Biochemist: The target is GFA, a glutathione-dependent formaldehyde-activating protein from Alphaproteobacteria, possibly shown as just one of its domains. The binder is a nanobody of 123 residues. Both are numbered sequentially along the chains given here.
Target sequence: MTEQLTGGCACGAVRYEADGEIEFSFNCHCRKCQQATGTGHSSAFAVATSQVQFHGEIREYKASSDNGAATYSGFCPTCGSPLTSRTERFPDRIYIHAATLDDPSHFSPAFTVFEEAAQPWDPPMKELEAAPR
Starting nanobody: QVQLQESGGGLVQAGGSLRLSCTASGRTSRLVTMGWFRQAPGKEREFVATVNIYFLITDYADSVKGRFTISRDNAKNTVYLQMNSLKPEDTAVYYCAAARRYAKEEAEEYDYWGQGTQVTVSS

Here is the predicted structure of the unmutated complex.
């Protein structure tokens, strides 16, 4: 049967369940992702917005995009854990940070974007393929 | 095991337009990038355009910027190359390519290749 993905923030105030398939998983080294996570890159998976339920308050920081589409970085207001990212460009899709998963082994990044922005102290992973098969 | 099928090539006069299509079939769930390369007689294969199929991030060779547009059908594993303002120098066999990683201009990054479709631009 379909496995449900579950996760949440560090303090437990925000929880989620996702019933759909992961559409894709990735690492992103862009500067916005670095700032949003406080790390050298973000690791995230994409699910359909309609197939995830969130419990608790997620607070969002809105960033104006260069092309007019707003980007929202979601986090737990109690503990500060980064949780989500979404963009008006793809309104039916939400990104969830992989480290919020109860079982992080469900995360298997298929590709890395914006490798040219990677910091010297956080080099991109070498060629990423989904597990053999 | 991915098969790529190109279509849309042909003969066109300089200044004209063509639209190439490439459909991927088989085990396409792992594809990340699709793109186009071309090879003229006696020349090395050169990069034309690429798109990350999830983020729709595109890149183009300098020689085609502003004239060619790569796009993707969100519902299908099909990419298009709209070629406008064609020049005799664009004459080549155009190859569709696909990769299981985010790939740009380096042909070695692409895992799968189509058979090619001839584009001929006459003076």
How does this first template sit on the target?

Structural biologist: Mostly through CDR2. The binder's Phe55 lies among the target's Phe24, Phe26, Tyr95, Phe111 and Val113, a largely aromatic patch. Tyr54 rests on Phe24 and Phe111, and its backbone hydrogen-bonds to Arg93. Leu56 meets Phe90, and Ile57 meets Phe114. From CDR1, Val32 touches Phe111. In CDR3, Tyr102 meets Val113, Arg101 lies along Glu127, and Lys104 forms a salt bridge with Glu116. All of these structures, and every outcome we discuss, come from a prediction model's view of the interface; no experiment has confirmed them.

Biochemist: Take p.Tyr54Met + p.Ile57Leu. One swap trades an aromatic ring for a flexible chain; the other only reshapes a nonpolar side chain. What happens?

Structural biologist: This mutant is predicted to weaken binding, so the template stays. Tyr54 starts out against the target's Phe24 and Phe111, and Ile57 against Phe114. The model finds no dependable placement for the new side chains. Losing the ring beside two phenylalanines may be part of the cost, but the two swaps come together and can't be separated.

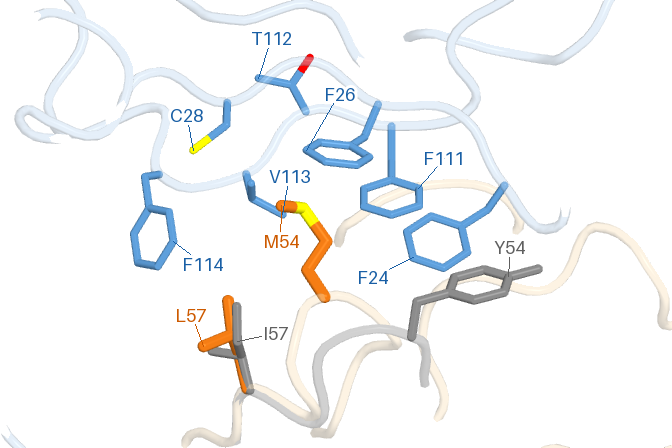
Close-up of p.Tyr54Met + p.Ile57Leu laid onto the earlier pose, with old side chains gray, new ones orange, and target residues, including Phe24, Phe111 and Phe114, blue. These views use one predicted model apiece and draw its polar contacts as dashes; some don't hold up in repeat predictions, and the text doesn't count them.

Biochemist: Now p.Ser29Asn + p.Ile57Leu, pairing a CDR1 swap with the same leucine in CDR2.

Structural biologist: A large predicted gain, and both swaps enter the template. Leu57 reaches the target's Val113 as well as Phe114, whereas Ile57 meets only Phe114. Residue 29 has no steady target contact before or after. Elsewhere, the Arg30 side chain now hydrogen-bonds to the backbone of Ala130, while Arg100 lies against Glu129 and pairs backbone to backbone with Ala130. Phe55 gives up its backbone hydrogen bond to Arg89. Leucine's extra nonpolar contact plausibly helps, but the credit can't be divided between the swaps.

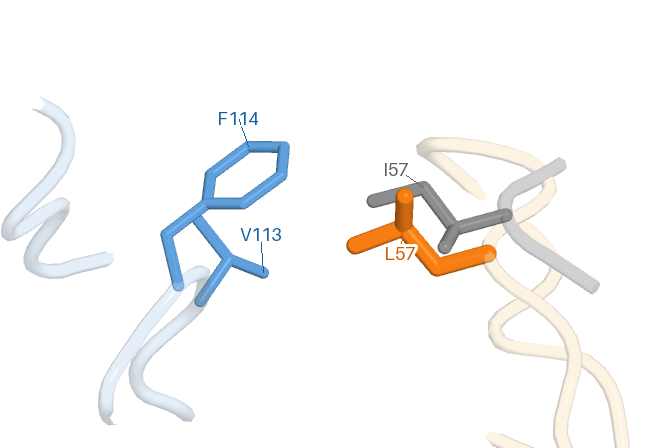
Close-up of p.Ile57Leu with the target's Val113 and Phe114.

Biochemist: Next is p.Asn52Ile in CDR2, polar to nonpolar.

Structural biologist: It is predicted to destabilize the complex, by a wide margin, and is not carried forward. Asn52 only grazes the target's Phe111 and Val113; Ile52 has no steady contact, and the whole pose shifts. Tyr54 moves onto Arg93, losing Phe111 and its backbone hydrogen bond to Arg93. Arg30 loses its bond to Ala130, and Asn74's new contact with Phe90 does not make up for this. A nonpolar side chain might seem suited to this neighborhood, so the contacts show what is lost without really explaining why.

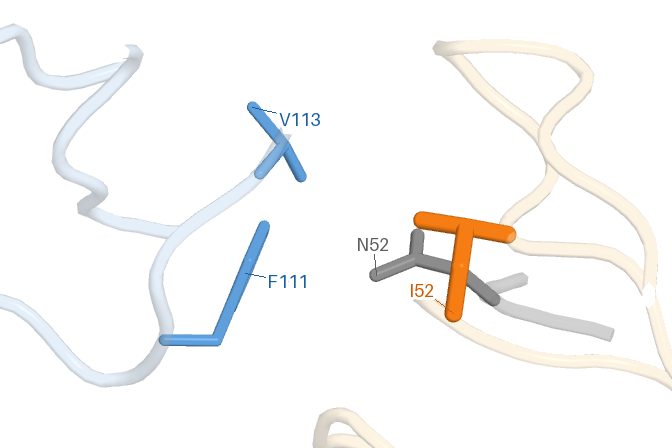
Close-up of p.Asn52Ile with the target's Phe111 and Val113.

Biochemist: And p.Tyr54Val, which keeps a nonpolar character but removes the ring?

Structural biologist: Strongly deleterious, according to the prediction; the template is unchanged. Val54 still touches the target's Phe24 and Phe111 and even adds Phe26, but the backbone hydrogen bond to Arg93 disappears. The pose shifts too: Phe55 loses Phe24 and Tyr95, and Arg30 loses Ala130. The likely reason is size, since valine fills much less space than tyrosine and the neighboring residues seem to resettle less favorably.

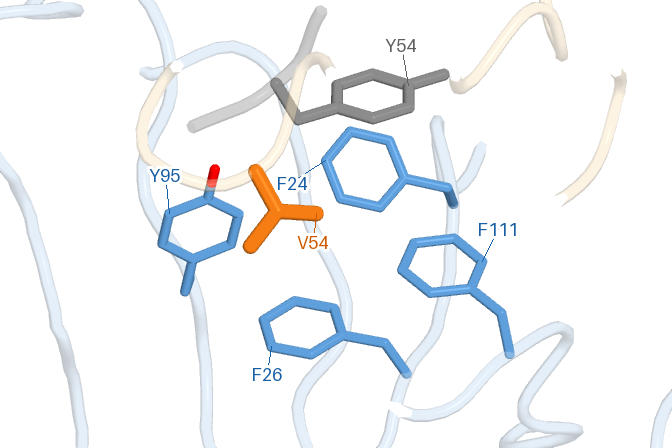
Close-up of p.Tyr54Val, with the old binder laid onto the new pose, and the target's Phe24, Phe26, Tyr95 and Phe111.

Biochemist: Consider p.Arg30Trp + p.Arg100Ile, which removes one positive charge from CDR1 and another from CDR3.

Structural biologist: Binding is predicted to weaken, so both arginines stay. Trp30 keeps Arg30's contact with the target's Pro132 but not the side-chain hydrogen bond to Ala130's backbone. Arg100 forms a salt bridge with Glu129 and a backbone pair with Ala130; Ile100 only brushes Ala130. The neighboring Arg101 also loses its salt bridge with Glu129. An uncharged side chain can't pair with that glutamate, which probably matters, though the share of each swap is unknown.

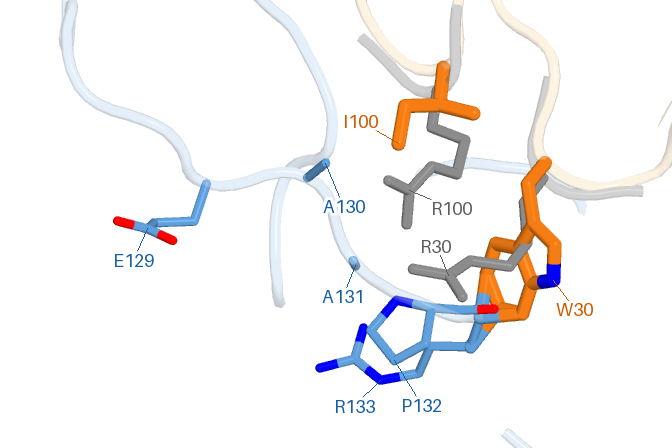
Close-up of p.Arg30Trp + p.Arg100Ile with the target's Glu129, Ala130, Ala131, Pro132 and Arg133.

Biochemist: What about p.Asn29Ser + p.Leu56Gly? The first restores the original serine, and the second strips a side chain from CDR2.

Structural biologist: A large predicted loss; neither swap is kept. Leu56 lies against the target's Arg89 and Phe90 in the template, and the mutant has no reliable pose to compare. Glycine has no side chain to cover those residues, a plausible cause, but this pair alone can't tell us which swap is responsible.

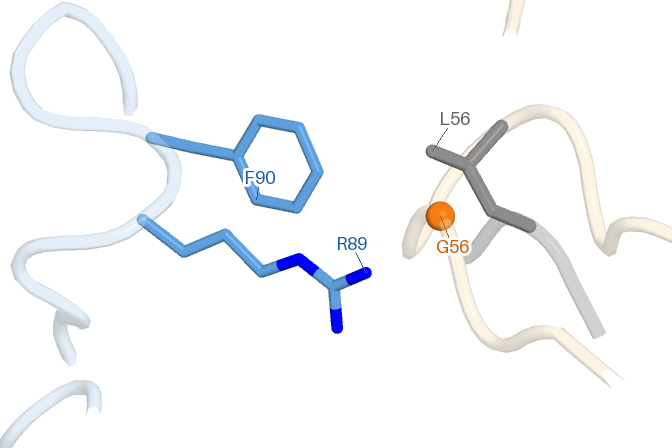
Close-up of p.Leu56Gly, from the paired mutant, with the target's Arg89 and Phe90.

Biochemist: Then p.Leu56Gly on its own, with Asn29 left in place.

Structural biologist: It too is predicted to be highly deleterious, and the template stands. The swap is therefore enough by itself to cause a large loss. The same contacts with the target's Arg89 and Phe90 are at stake, and again the model can't settle on a placement. Missing nonpolar bulk remains the simplest inference. The effect of residue 29 is still unresolved.

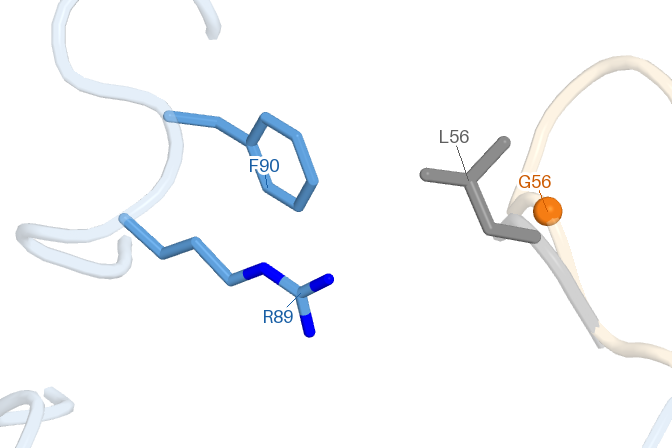
Close-up of p.Leu56Gly as a single swap, with the target's Arg89 and Phe90.

Biochemist: Moving one position along, p.Leu57Arg puts a long, charged side chain in CDR2.

Structural biologist: The complex is predicted to be much less stable, so Leu57 remains. It rests on the target's Val113 and Phe114, both nonpolar. No trustworthy pose emerges for Arg57. A positive charge is probably a poor exchange for leucine against such a surface.

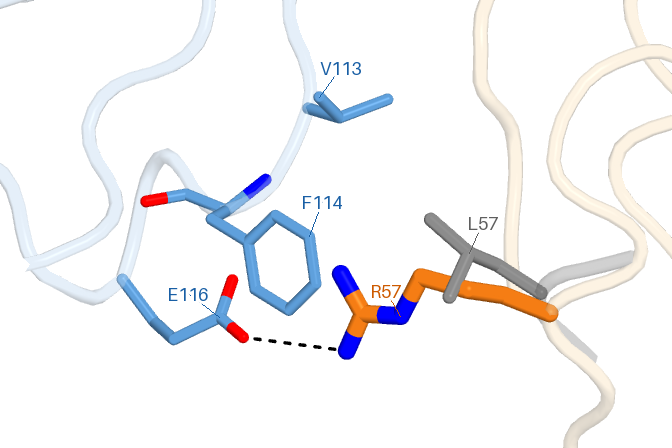
Close-up of p.Leu57Arg with the target's Val113, Phe114 and Glu116.

Biochemist: Try p.Tyr54Phe + p.Leu56Gln. The first removes only a hydroxyl; the second makes residue 56 polar.

Structural biologist: Predicted to be neutral, so the template is kept. Phe54 retains everything Tyr54 has: the target's Phe24 and Phe111, and the backbone hydrogen bond to Arg93. Gln56 touches Arg89 and Phe90 only lightly. Arg30 gains a side-chain hydrogen bond to Ala131's backbone, while Arg100 no longer lies against Glu129. The ring seems to matter more than the hydroxyl at 54, although a small gain from one swap could be hiding a small loss from the other.

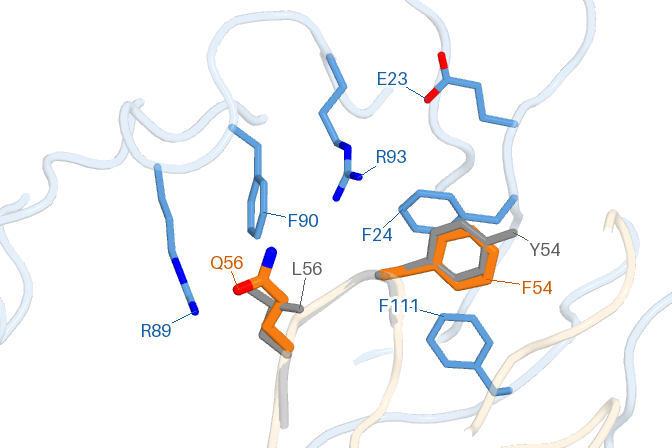
Close-up of p.Tyr54Phe + p.Leu56Gln with the target's Glu23, Phe24, Arg89, Phe90, Arg93 and Phe111.

Biochemist: The same phenylalanine returns in p.Asn52Lys + p.Tyr54Phe, now beside a lysine.

Structural biologist: This mutant is predicted to bind far more weakly, and it is set aside. The template's Asn52 lightly touches the target's Phe111 and Val113, and Tyr54 makes the contacts already described. Neither new side chain has a dependable position. Since Phe54 is tolerated alongside Gln56, suspicion falls on Lys52, without proof. Across the two mutants at 52, neither a nonpolar isoleucine nor a charged lysine appears to replace the small, polar asparagine.

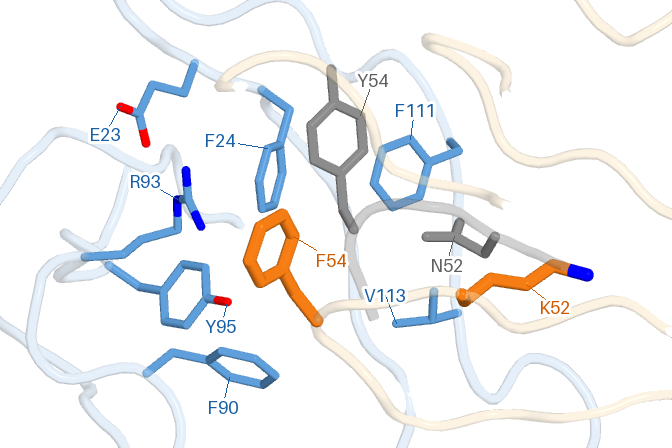
Close-up of p.Asn52Lys + p.Tyr54Phe with target residues including Phe24, Arg93, Phe111 and Val113.

Biochemist: Back to position 57 with p.Leu57His, a polar ring.

Structural biologist: Another large predicted loss, leaving the template as it is. Leu57 covers the target's Val113 and Phe114, and His57 has no well-defined pose there. Histidine's polarity is the likely problem beside two nonpolar residues.

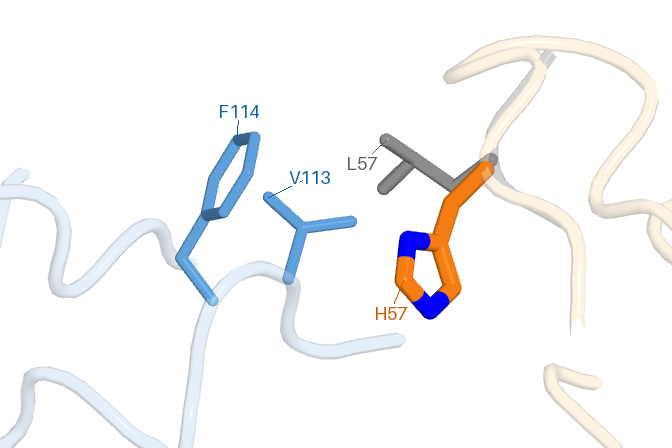
Close-up of p.Leu57His laid onto the earlier pose, with the target's Val113 and Phe114.

Biochemist: And p.Leu57Val, which stays nonpolar?

Structural biologist: Also predicted to weaken binding greatly; leucine stays. Valine suits the target's Val113 and Phe114 in polarity, yet its placement is uncertain. It is shorter than leucine, so it may not fill the space. Being nonpolar does not seem to be enough at 57; size appears to count as well.

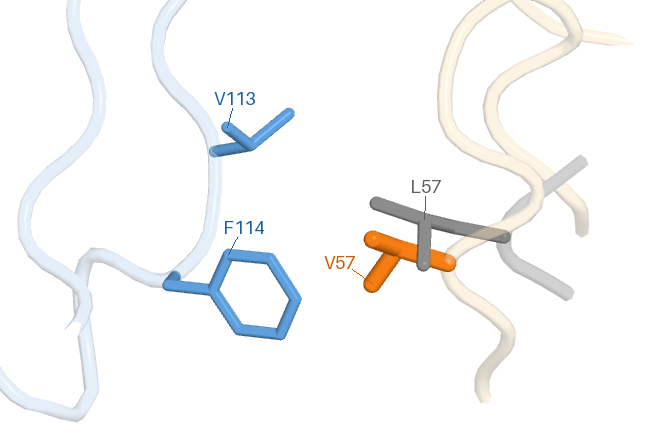
Close-up of p.Leu57Val with the target's Val113 and Phe114.

Biochemist: At the middle of CDR2, p.Phe55Gln swaps an aromatic ring for a polar amide.

Structural biologist: The prediction is strongly deleterious, and Phe55 is retained. It touches five target residues: Phe24, Phe26, Tyr95, Phe111 and Val113. The model can't place Gln55 with any certainty. A polar, nonaromatic chain is probably a poor match for that cluster.

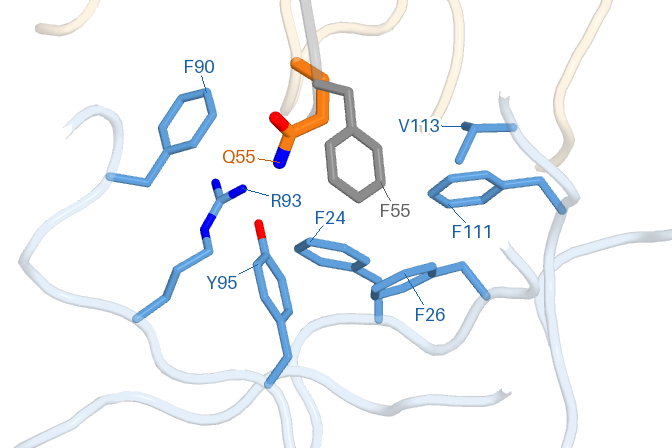
Close-up of p.Phe55Gln laid onto the earlier pose, with target residues including Phe24, Phe26, Tyr95, Phe111 and Val113.

Biochemist: Now p.Val32Glu + p.Phe55Lys, which brings a negative charge into CDR1 and a positive one into CDR2.

Structural biologist: It is predicted to destabilize the complex severely, so neither swap is adopted. Val32 sits against the target's Phe111, and Phe55 occupies the cluster just described. Neither charged replacement has a clear pose. Charges likely fit badly among these nonpolar and aromatic residues. With Phe55Gln so costly alone, Lys55 could account for much of the loss, but Glu32's part is not isolated.

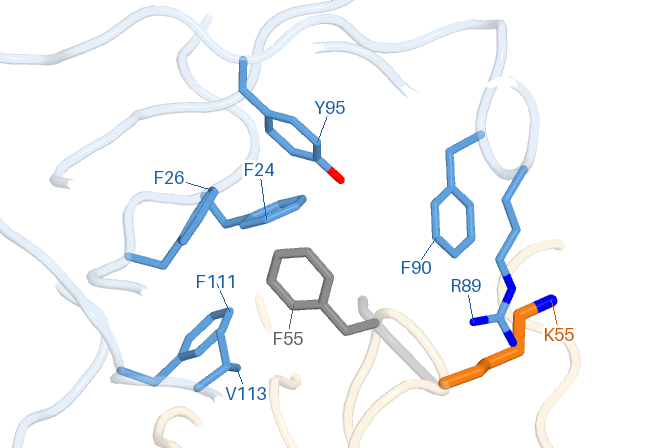
Close-up of p.Phe55Lys, from the paired mutant, laid onto the earlier pose, with target residues including Phe24, Phe26, Tyr95 and Phe111.

Biochemist: Finally for CDR3, p.Ala107Glu: a small, neutral residue becomes an acidic one.

Structural biologist: It is predicted to be beneficial, a plain gain, and Glu107 joins the template. Neither Ala107 nor Glu107 has a steady target contact. Around it, Arg30 now lies against the target's Ala130 and its side chain hydrogen-bonds to Ala131's backbone, while Arg100 loses its contact and salt bridge with Glu129. That is a mixed exchange, and the contacts don't explain the gain.

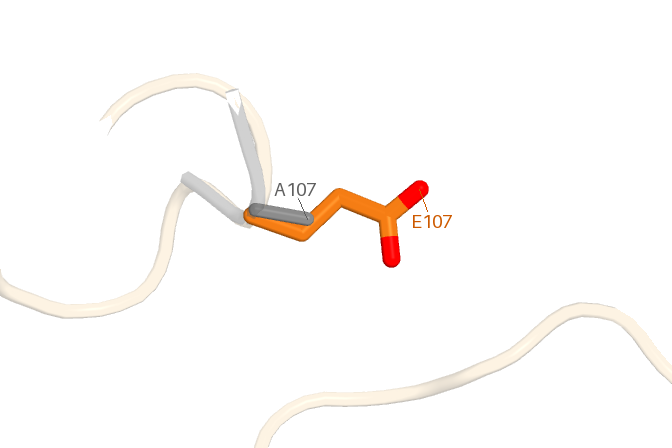
Close-up of p.Ala107Glu, with no target residue near enough to be drawn.

Biochemist: Which design comes out best overall, then?

Structural biologist: This last template, carrying p.Ser29Asn, p.Ile57Leu and p.Ala107Glu. Its predicted gain over the start is large, and the model is confident in its interface.
Final nanobody: QVQLQESGGGLVQAGGSLRLSCTASGRTNRLVTMGWFRQAPGKEREFVATVNIYFLLTDYADSVKGRFTISRDNAKNTVYLQMNSLKPEDTAVYYCAAARRYAKEEEEEYDYWGQGTQVTVSS

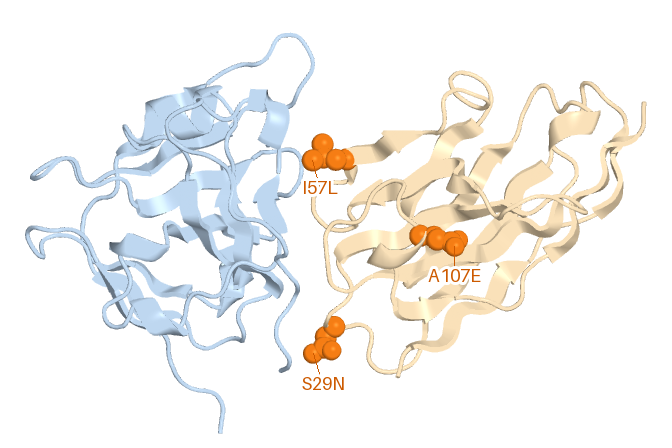
The whole final complex, with the target pale blue, the binder pale orange, and the side chains that differ from the start shown as orange spheres.

Biochemist: So what does this target want from a binder?

Structural biologist: The predictions favor a nonpolar, partly aromatic CDR2. Phe55 belongs in the cluster of Phe24, Phe26, Tyr95, Phe111 and Val113; glutamine there is costly, and lysine looks no better. Position 54 favors an aromatic ring: phenylalanine appears tolerated, valine is not, and methionine fares poorly in a pair. Position 57 favors leucine against Val113 and Phe114, over arginine, histidine or the shorter valine. Position 56 needs a side chain near Arg89 and Phe90: glycine costs a lot, while glutamine passes in a neutral pair. Asn52 is best left alone.

At the edge, the target's Glu129 to Arg133 stretch suits arginines. In the final model, Arg30 and Arg101 form salt bridges with Glu129, and Arg30 also bonds to the backbone of Ala130 and Ala131. Replacing Arg30 and Arg100 together is unfavorable, though neither is tested alone. Asn29 and Glu107 are worth keeping, with less certainty about why: Asn29 arrives alongside Leu57, and Glu107 touches nothing on the target. Above all, avoid placing charge or cutting away bulk where CDR2 meets the nonpolar patch.